The target was a Complex 1 LYR protein domain-containing protein from Oomycota, possibly one domain of it: MSATGKLKGSVLQLYAQCLRSARRCPQWEQREMMKTYVQMKFRDEMNTQDPDRVRVLLADGREELERMNYYHSVYEAKQREKEAAAKGANTTATGKTKRPDNCPQCHATYPSEQANFCANCGTKRPESA

The starting design was a 63-residue minibinder: QESYLKALLSGKFSSARTVLRVFREVLEEAKKRASDDSEDEEYSVYITNYIYRRMERLVERNQ

This is the structural model for those sequences.
């Protein structure tokens, strides 16, 4: 395989990676926008025969991919934090009927399922775990 | 869902200038939806603007 042929294989691999990254956008408009941009950007790379130009395009595309994936990771981490907070406050109340068995402040075991306060520290028992 | 938007973005008849105009419209709608107290909508504007700027540079490069 020639040096140009090997570089074209790398371009196709990067293209596929960019399309996979575009699917991680949270809104359908963003997914279509990024997909369109990637398709148009790589269109000329498929036609070029100059290996130096291909190398420049690969370097630029790899940098863009890293930046896009960084933004995805930041957003996804924020969504996990929001979902964890919501579940901690709401899912125990709505998704589970059972109240916590241990005081969240002092970790003492509640004396019964009907106990509304911690017998050790006086903290009110949460309505959900 | 805008069938029109999908046709413009995925159609092979779309020029780069047409694509950029559609991107700008998506960005302006995202800005209208954003509020000062919504981090998700602010993030949506940020990402949409990033894609728009990258497309703008692509159009400028190919002229």
């Amino acid at each position: 395989m020639s040096a140009t042929g090997k570089l074209k294989g790398s371009v196709l691999q990067l293209y596929a990676q960019c399309l996979r990254s575009a699917r991680r956008c949270p809104q359908w408009e963003q997914r279509e926008m990024m997909k369109t941009y990637v398709q148009m950007k790589f269109r000329d790379e498929m036609n070029t025969q100059d290996p130096d130009r291909v190398r420049v395009l690969l370097a630029d595309g790899r940098e863009e991919l890293e930046r896009m994936n960084y933004y995805h990771s930041v957003y996804e981490a924020k969504q996990r934090e929001k979902e964890a907070a919501a579940k901690g406050a709401n899912t125990t109340a709505t998704g589970k009927t059972k109240r916590p068995d241990n005081c969240p402040q002092c970790h003492a075991t509640y004396p019964s399922e009907q106990a509304n306060f911690c017998a050790n520290c006086g903290t009110k028992r949460p309505e959900s775990a | 869902q805008e069938s029109y938007l999908k046709a413009l973005l995925s159609g092979k008849f779309s020029s780069a200038r047409t694509v950029l105009r559609v991107f700008r419209e998506v960005l302006e709608e995202a800005k209208k939806r954003a509020s000062d107290d919504s981090e998700d909508e602010e993030y949506s504007v940020y990402i949409t603007n990033y894609i728009y700027r990258r497309m703008e540079r692509l159009v400028e490069r190919n002229q």

The site was mostly helical. The binder's first helix met the target's Trp28 and Glu32, and its second covered Met33, Thr36 and Met40. Its third ran from the target's Lys82 and Lys78, past Tyr71 and Gln30, to Tyr37 and Lys41. All structures and binding changes here are computed predictions, not experimental observations.

The first mutant combined K6E, D40P and L58F. Lys6 had touched the target's Trp28 and Glu32, Asp40 had bonded to its Gln79 and Lys82, and Leu58 had lain against its Tyr37, Met40 and Lys41. The set was predicted to weaken binding severely, and no reliable pose emerged. Proline cannot replace aspartate's salt bridge, and Glu6 may have been repelled by the target's Glu32.

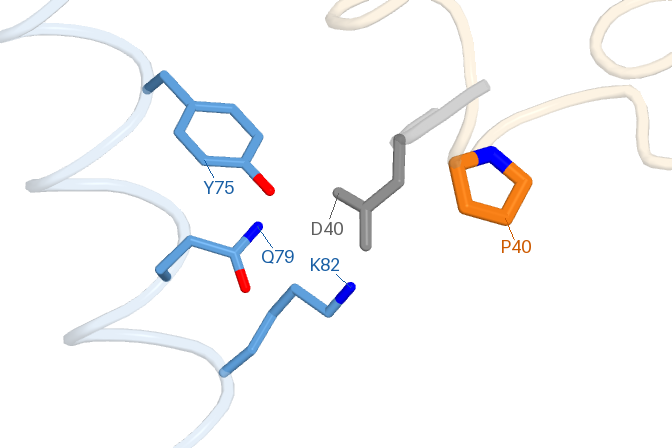
D40P overlaid on the earlier pose near Tyr75, Gln79 and Lys82, with the old side chain gray, the new one orange and target residues blue. Each close-up shows one of several predicted models, with close polar atoms joined by dashes; some don't hold up in repeat predictions, and the text doesn't count them.

Next came V19F, F23I, E39D and I51K. Val19, Phe23 and Ile51 had together covered the target's Met33, Met34, Thr36 and Met40, while Glu39 paired with its Lys78. These mutations were predicted to impair binding greatly, leaving the binder's placement uncertain. A lysine charge among methionines was one plausible cost.

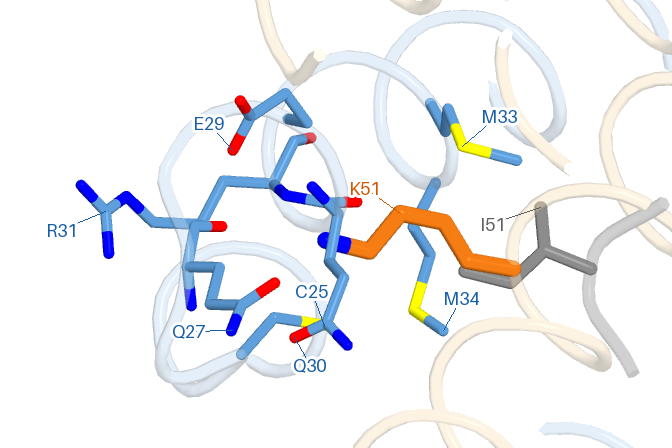
I51K overlaid on the earlier pose, near the target's Gln30, Met33 and Met34.

V19A, Y43R and M55E replaced a valine on the target's Thr36 and Met40, a tyrosine that touched its Tyr75 and hydrogen-bonded to the Tyr71 backbone, and a methionine on its Tyr37 and Met40. Binding was predicted to weaken sharply, with no dependable pose. Putting charges at two largely nonpolar contacts probably hurt.

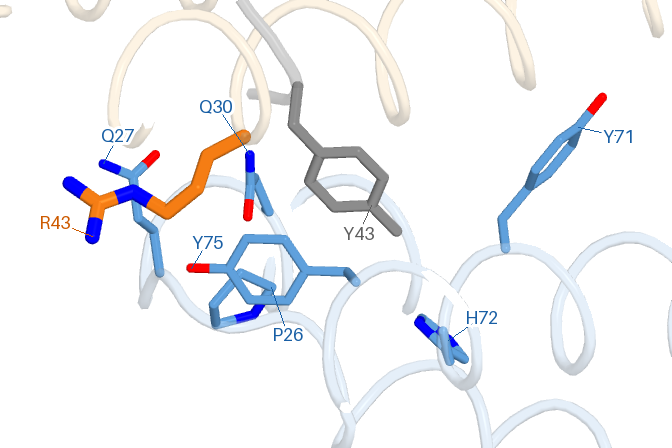
Y43R near the target's Tyr71, His72 and Tyr75.

In the mutant with Q1D, Y43L and I51G, Gln1 had only grazed the target's Trp28, Tyr43 had met its Tyr71 and Tyr75, and Ile51 its Met33 and Met34. The combination was predicted to impair binding heavily, and the complex could not be modelled with confidence. Glycine would remove the side chain and loosen the helix, while leucine lacks tyrosine's hydroxyl.

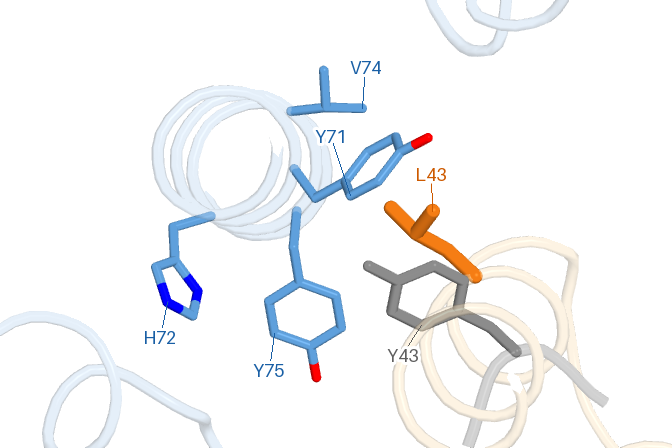
Y43L beside the target's Tyr71, Val74 and Tyr75.

K6Y, L9Q, I51M and M55I changed both ends of the binder. Lys6 and Leu9 had shared the target's Glu32, while Ile51 and Met55 spanned its Met33, Met34, Tyr37 and Met40. Together they were predicted to weaken binding greatly. With no trustworthy pose, contacts could not explain the loss.

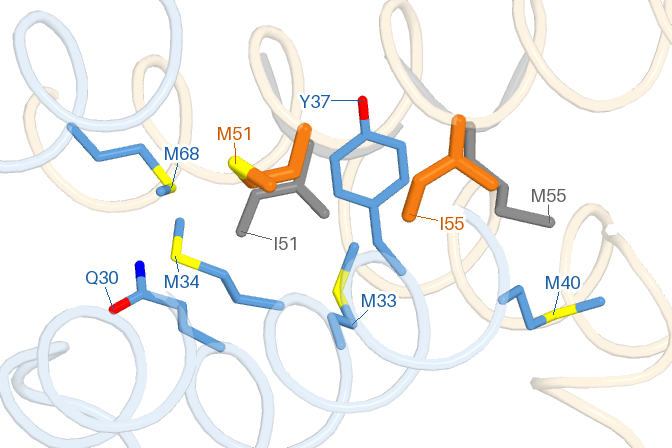
I51M and M55I overlaid on the earlier pose, by the target's Met33, Met34, Tyr37 and Met40.

Another mutant carried A16M, I51M, R54W and N62Y. Ala16 and Asn62 had brushed the target's Met40 and Asp44, Ile51 had touched its Met33 and Met34, and Arg54 had lain along its Tyr37, forming salt bridges to Asp60 and Glu64. This was predicted to impair binding severely. The binder took a different pose, with Trp54 on the target's Tyr37 and Met40, Met51 retaining only Met33, and positions 16 and 62 disengaged. The bulky indole may not have fitted the original arrangement.

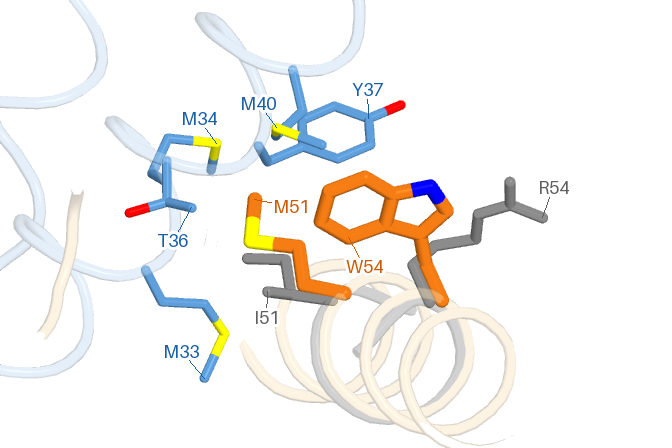
R54W and I51M, with the old binder overlaid on the new pose, near the target's Met33, Tyr37 and Met40.

L9K, V19A and I51L followed. Leu9 had contacted the target's Glu32 and, through a backbone hydrogen bond, Thr36; Val19 had touched its Thr36 and Met40, and Ile51 its Met33 and Met34. The trio was predicted to improve binding and became the running best. Lys9 took over the target's Trp28 from Lys6, Ala19 kept Met40, and Leu51 kept both methionines. The binder's Leu8 also settled onto the target's Glu29, Glu32 and Met33. That added packing may explain the gain, though no single mutation could be credited. V19A was evidently tolerable here, despite its earlier appearance in a weaker mutant.

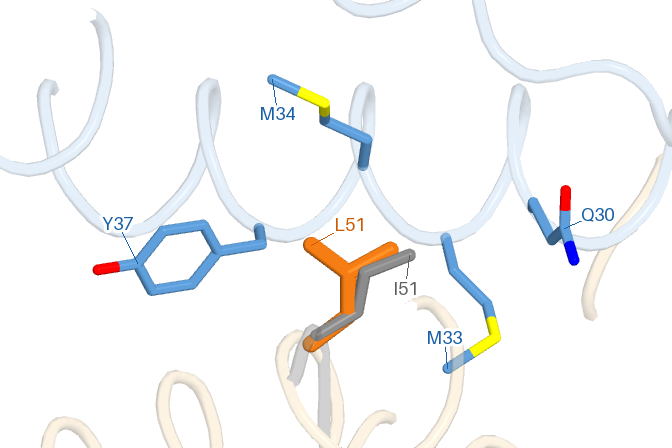
I51L, with the old binder overlaid on the new pose, among the target's Gln30, Met33, Met34 and Tyr37.

Onto this background went Y46A, Y50F, R54Q and E56K. Tyr46 had touched the target's Tyr71 and residues 117 to 119, and Tyr50 its Met68. Arg54 had bonded to the target's Tyr37 and Glu64 while lying near its Lys41; Glu56 had no lasting partner. These mutations were predicted to strengthen binding, and all four joined the running best. Phe50 spread across the target's Arg67, Met68 and Tyr71, Ala46 retained Tyr71, Gln54 retained Tyr37, and Lys56 remained free. Broader ring packing and less repulsion from the target's Lys41 may have outweighed the lost salt bridge.

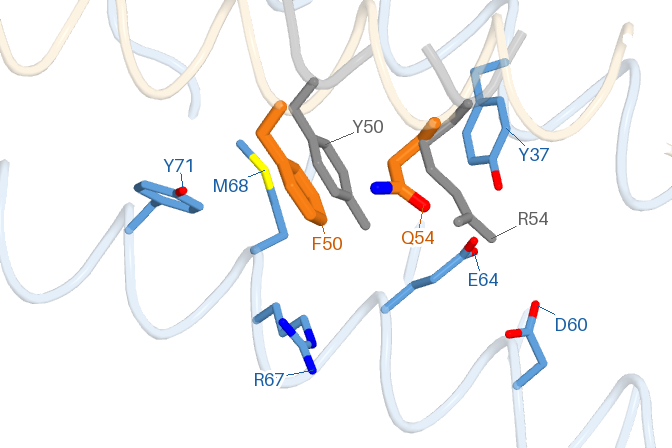
Y50F and R54Q, with the target's Tyr37, Glu64, Arg67, Met68 and Tyr71.

A16I, E41G and T48S altered an alanine at the edge of the target's Met40, a glutamate with no regular contact, and a threonine that hydrogen-bonded to the target's Gln30 and touched its Met33. The mutant was predicted to weaken binding. Ile16 reached the target's Met40, but the pose shifted and Ala19 lost it, while Ser48 kept only the hydrogen bond. Glycine may also have destabilized the third helix.

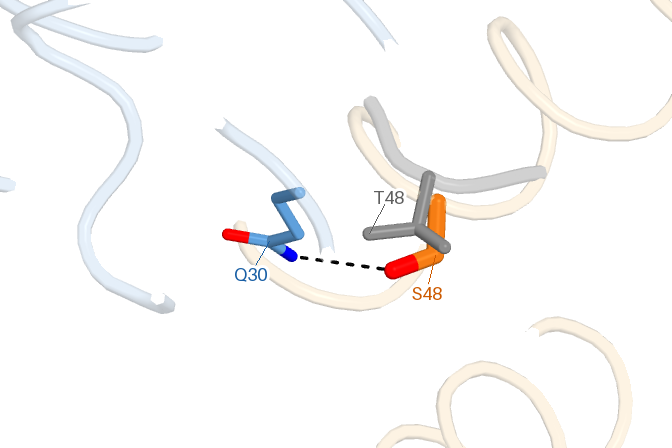
T48S beside the target's Gln30, with the old binder overlaid on the new pose.

The next set was F13R, F23E, Y52W and L58N. Phe13, Phe23 and Leu58 had between them covered the target's Met33, Thr36, Tyr37, Met40 and Lys41, while Tyr52 skimmed its Met33. Binding was predicted to be greatly impaired, and no credible pose remained. Three polar replacements probably stripped away much of the hydrophobic face.

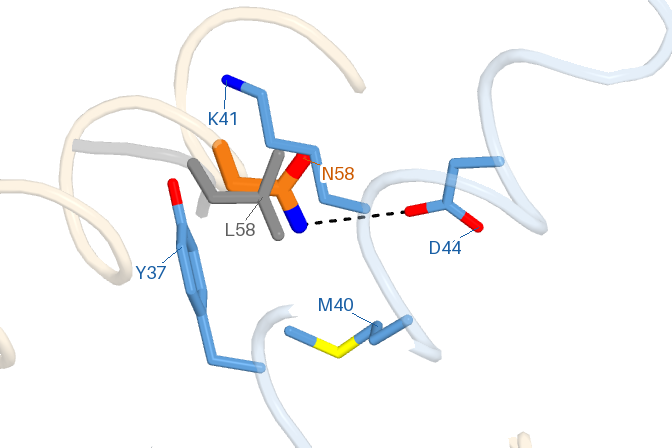
L58N near the target's Tyr37, Met40, Lys41 and Asp44.

F13L, A16I and I47V kept the chemistry nonpolar. Phe13 had rested on the target's Thr36 and Met40, Ala16 had grazed its Met40, and Ile47 had met its Pro26, Gln30 and Tyr71. The changes were predicted to weaken binding markedly. In a shifted pose, Ile16 lay against the target's Met40, but Leu13 and Val47 made only glancing contacts. Leucine may have been too small to replace the ring.

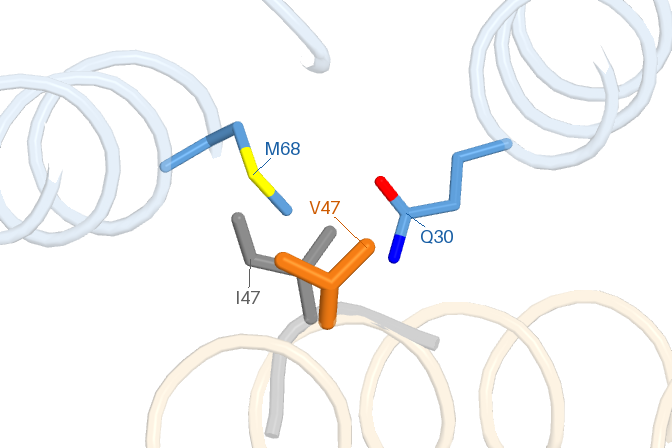
I47V near the target's Gln30 and Met68, with the old binder overlaid on the new pose.

F13L was also combined with D36E and T48S. Phe13 had covered the target's Thr36 and Met40, and Thr48 its Gln30 and Met33, whereas Asp36 had no stable partner. This mutant was predicted to impair binding severely. Neither Leu13 nor Glu36 held a contact, and Ser48 kept the target's Gln30 but lost Met33. Every mutant lacking Phe13 had fared badly, suggesting that the ring mattered, although it was never changed alone.

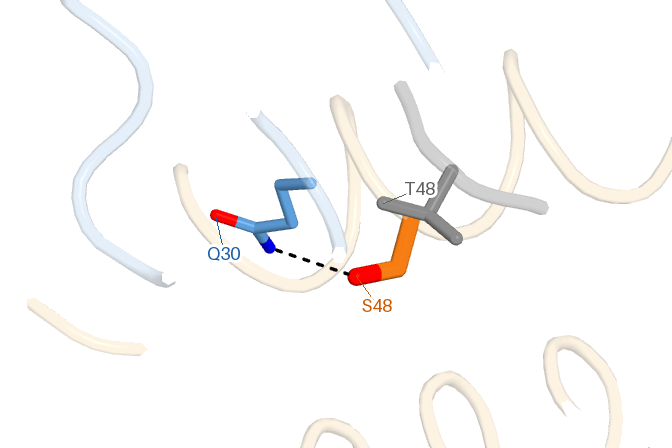
T48S and the target's Gln30, with the old binder overlaid on the new pose.

With A7L, E25V and T48S, only Thr48 had been steadily engaged, at the target's Gln30 and Met33. The three were predicted to weaken binding. Leu7 and Val25 stayed out of the interface, and Ser48 kept both partners, but the binder's Ser44 lost its hydrogen bonds to the target's Gln30. The contacts offered no clear explanation, though every mutant containing T48S had lost ground.

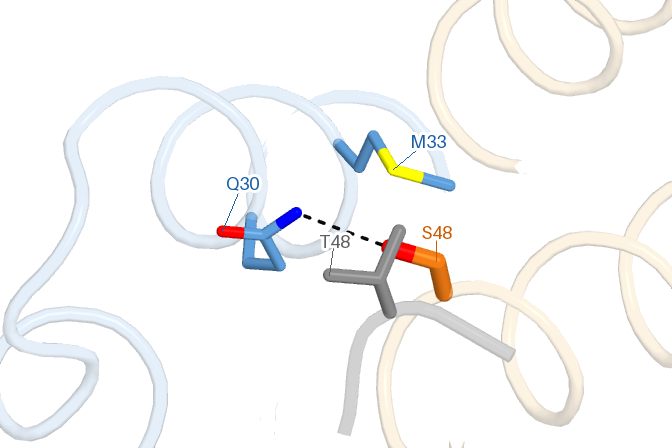
T48S beside the target's Gln30 and Met33.

T18E, S44A and I47V came next. Thr18 had no consistent contact, Ser44 had hydrogen-bonded to the target's Gln27 and Gln30, and Ile47 had touched its Pro26, Gln30 and Tyr71. Binding was predicted to stay about the same, so the running best stood. Glu18 remained free, Ala44 only brushed the glutamines, and Val47 lay against the target's Gln30, Met68 and Tyr71. The serine's bonds thus seemed dispensable here, and valine's acceptability pointed toward the accompanying mutations in the earlier I47V mutant.

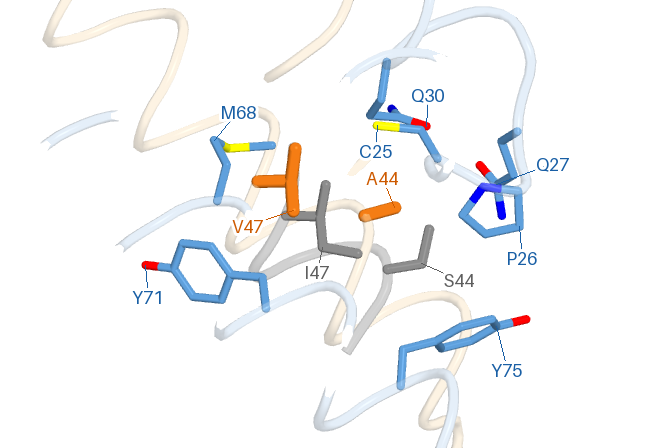
I47V and S44A near the target's Pro26, Gln27, Gln30, Met68 and Tyr71.

L5W, G11R and I47E replaced a leucine on the target's Trp28, a loop glycine skirting its Thr36, and the isoleucine against its Pro26, Gln30 and Tyr71. They were predicted to impair binding greatly. Trp5 moved to the target's Glu29, and Arg11 formed a salt bridge with its Glu32 but also approached its Lys35. Glu47 lay against the target's Met68 and Tyr71, where shielding a carboxylate from water was probably costly.

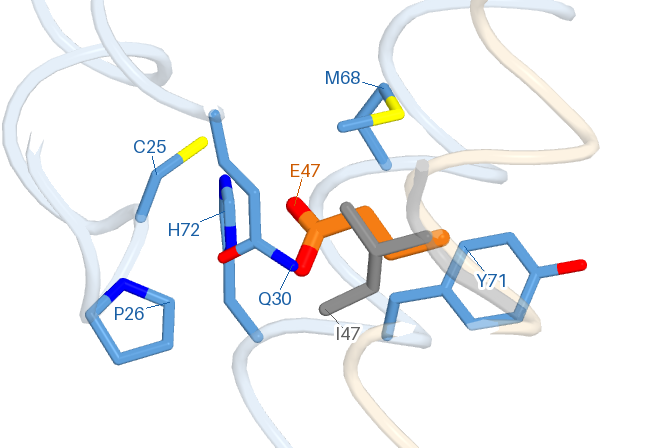
I47E near the target's Pro26, Gln30, Met68 and Tyr71, with the old binder overlaid on the new pose.

A further mutant held L8D, G11R, A16L and R61M. Leu8 had covered the target's Glu29, Glu32 and Met33, Gly11 and Ala16 had grazed its Thr36 and Met40, and Arg61 had sat near its positive Lys41 and Arg53. Binding was predicted to weaken drastically, and the binder could not be placed reliably. Aspartate between two target glutamates was a likely liability.

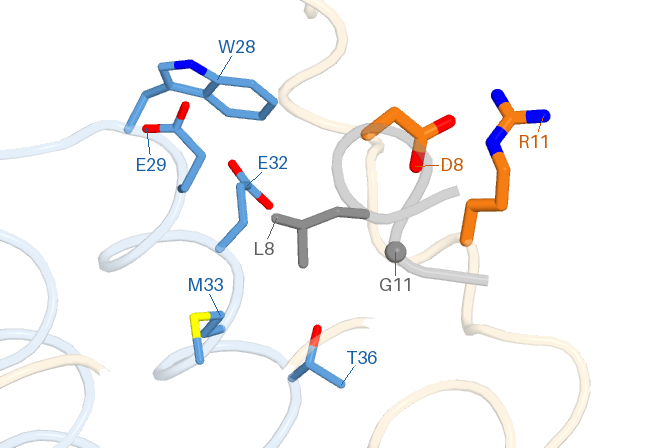
L8D and G11R overlaid on the earlier pose, by the target's Glu29, Glu32, Met33 and Thr36.

I47R, Q54V, M55F and R57N all fell in the third helix. Ile47 had met the target's Pro26, Gln30 and Tyr71, Gln54 its Tyr37, and Met55 its Tyr37 and Met40; Arg57 had formed salt bridges to its Asp60 and Glu64. The set was predicted to impair binding heavily. The pose shifted, leaving Arg47 on the target's Met34 and both Val54 and Asn57 disengaged. Phe55 made broader contact, apparently too little to offset the lost salt bridges and first-helix packing.

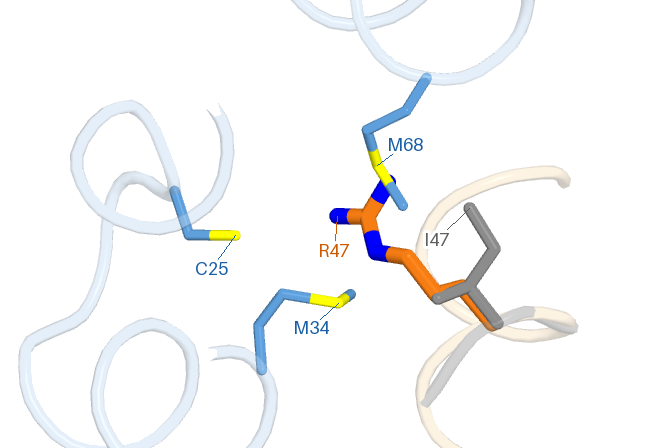
I47R near the target's Cys25, Met34 and Met68, with the old binder overlaid on the new pose.

In the mutant with A16I, F23I and A46R, Ala16 had skimmed the target's Met40, Phe23 had spanned its Met33, Thr36 and Tyr37, and Ala46 had touched its Tyr71. These were predicted to weaken binding severely. The binder adopted another pose, where Ile16 had no partner, Ile23 reached only the target's Met33, and Arg46 stayed on its Tyr71. Losing the broad ring probably contributed, though every mutant enlarging Ala16 had also done poorly.

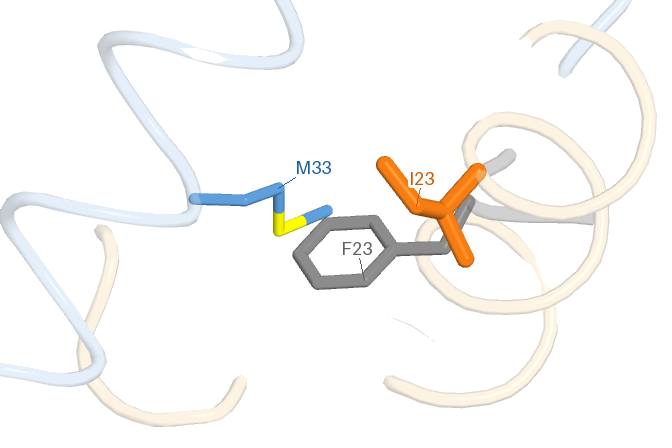
F23I against the target's Met33, with the old binder overlaid on the new pose.

L5E, K9Q and L58I changed two residues on the target's Trp28 and the leucine on its Tyr37, Met40 and Lys41. The mutant was predicted to impair binding. All three kept those partners, but Glu5 now sat near the target's Glu29, and the binder's Thr48 lost its hydrogen bond to the target's Gln30. Adding negative charge and removing a lysine beside an acidic patch may have been responsible.

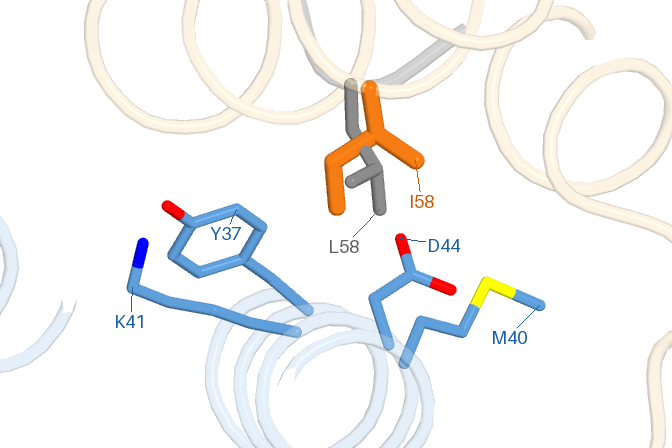
L58I among the target's Tyr37, Met40, Lys41 and Asp44.

The best design overall carried L9K, V19A, Y46A, Y50F, I51L, R54Q and E56K. It was predicted to bind far more strongly than the start, through a confidently modelled interface: QESYLKALKSGKFSSARTALRVFREVLEEAKKRASDDSEDEEYSVAITNFLYRQMKRLVERNQ

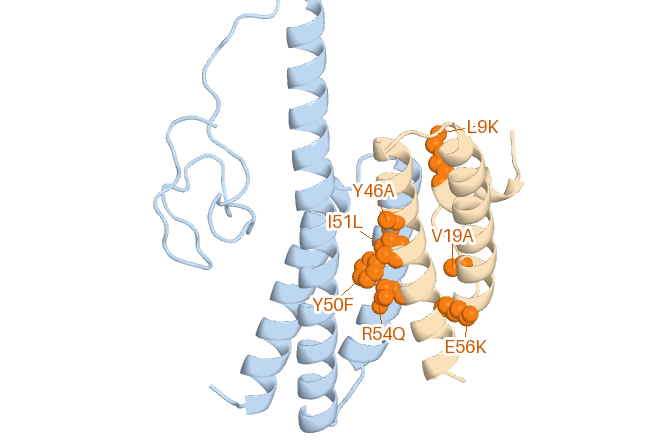
The final complex, with the target pale blue, the binder pale orange and the side chains that differ from the start as orange spheres.

Because mutations always came in groups, the preferences at single positions remained inferences. The predictions favored a hydrophobic face over the target's Met33, Met34, Thr36, Tyr37 and Met40, supplied by the binder's Phe13, Phe23, Leu51, Met55 and Leu58, with small alanines at 16 and 19. Near the target's Trp28, Glu29 and Glu32, they favored leucines at 5 and 8, with lysine at 9. Around the target's Met68 and Tyr71, phenylalanine suited position 50, and isoleucine or valine suited 47.

Polar contacts completed the modelled interface: the binder's Thr48 with the target's Gln30, neutral Gln54 on its Tyr37, Arg57 with its Asp60 and Glu64, and Glu39 and Asp40 with its Lys78 and Lys82. The predictions argued against charges at binder positions 47, 51 and 55, acids at 5 and 8, loss of the rings at 13, 23 and 43, extra bulk at 16, and glycine or proline in the third helix.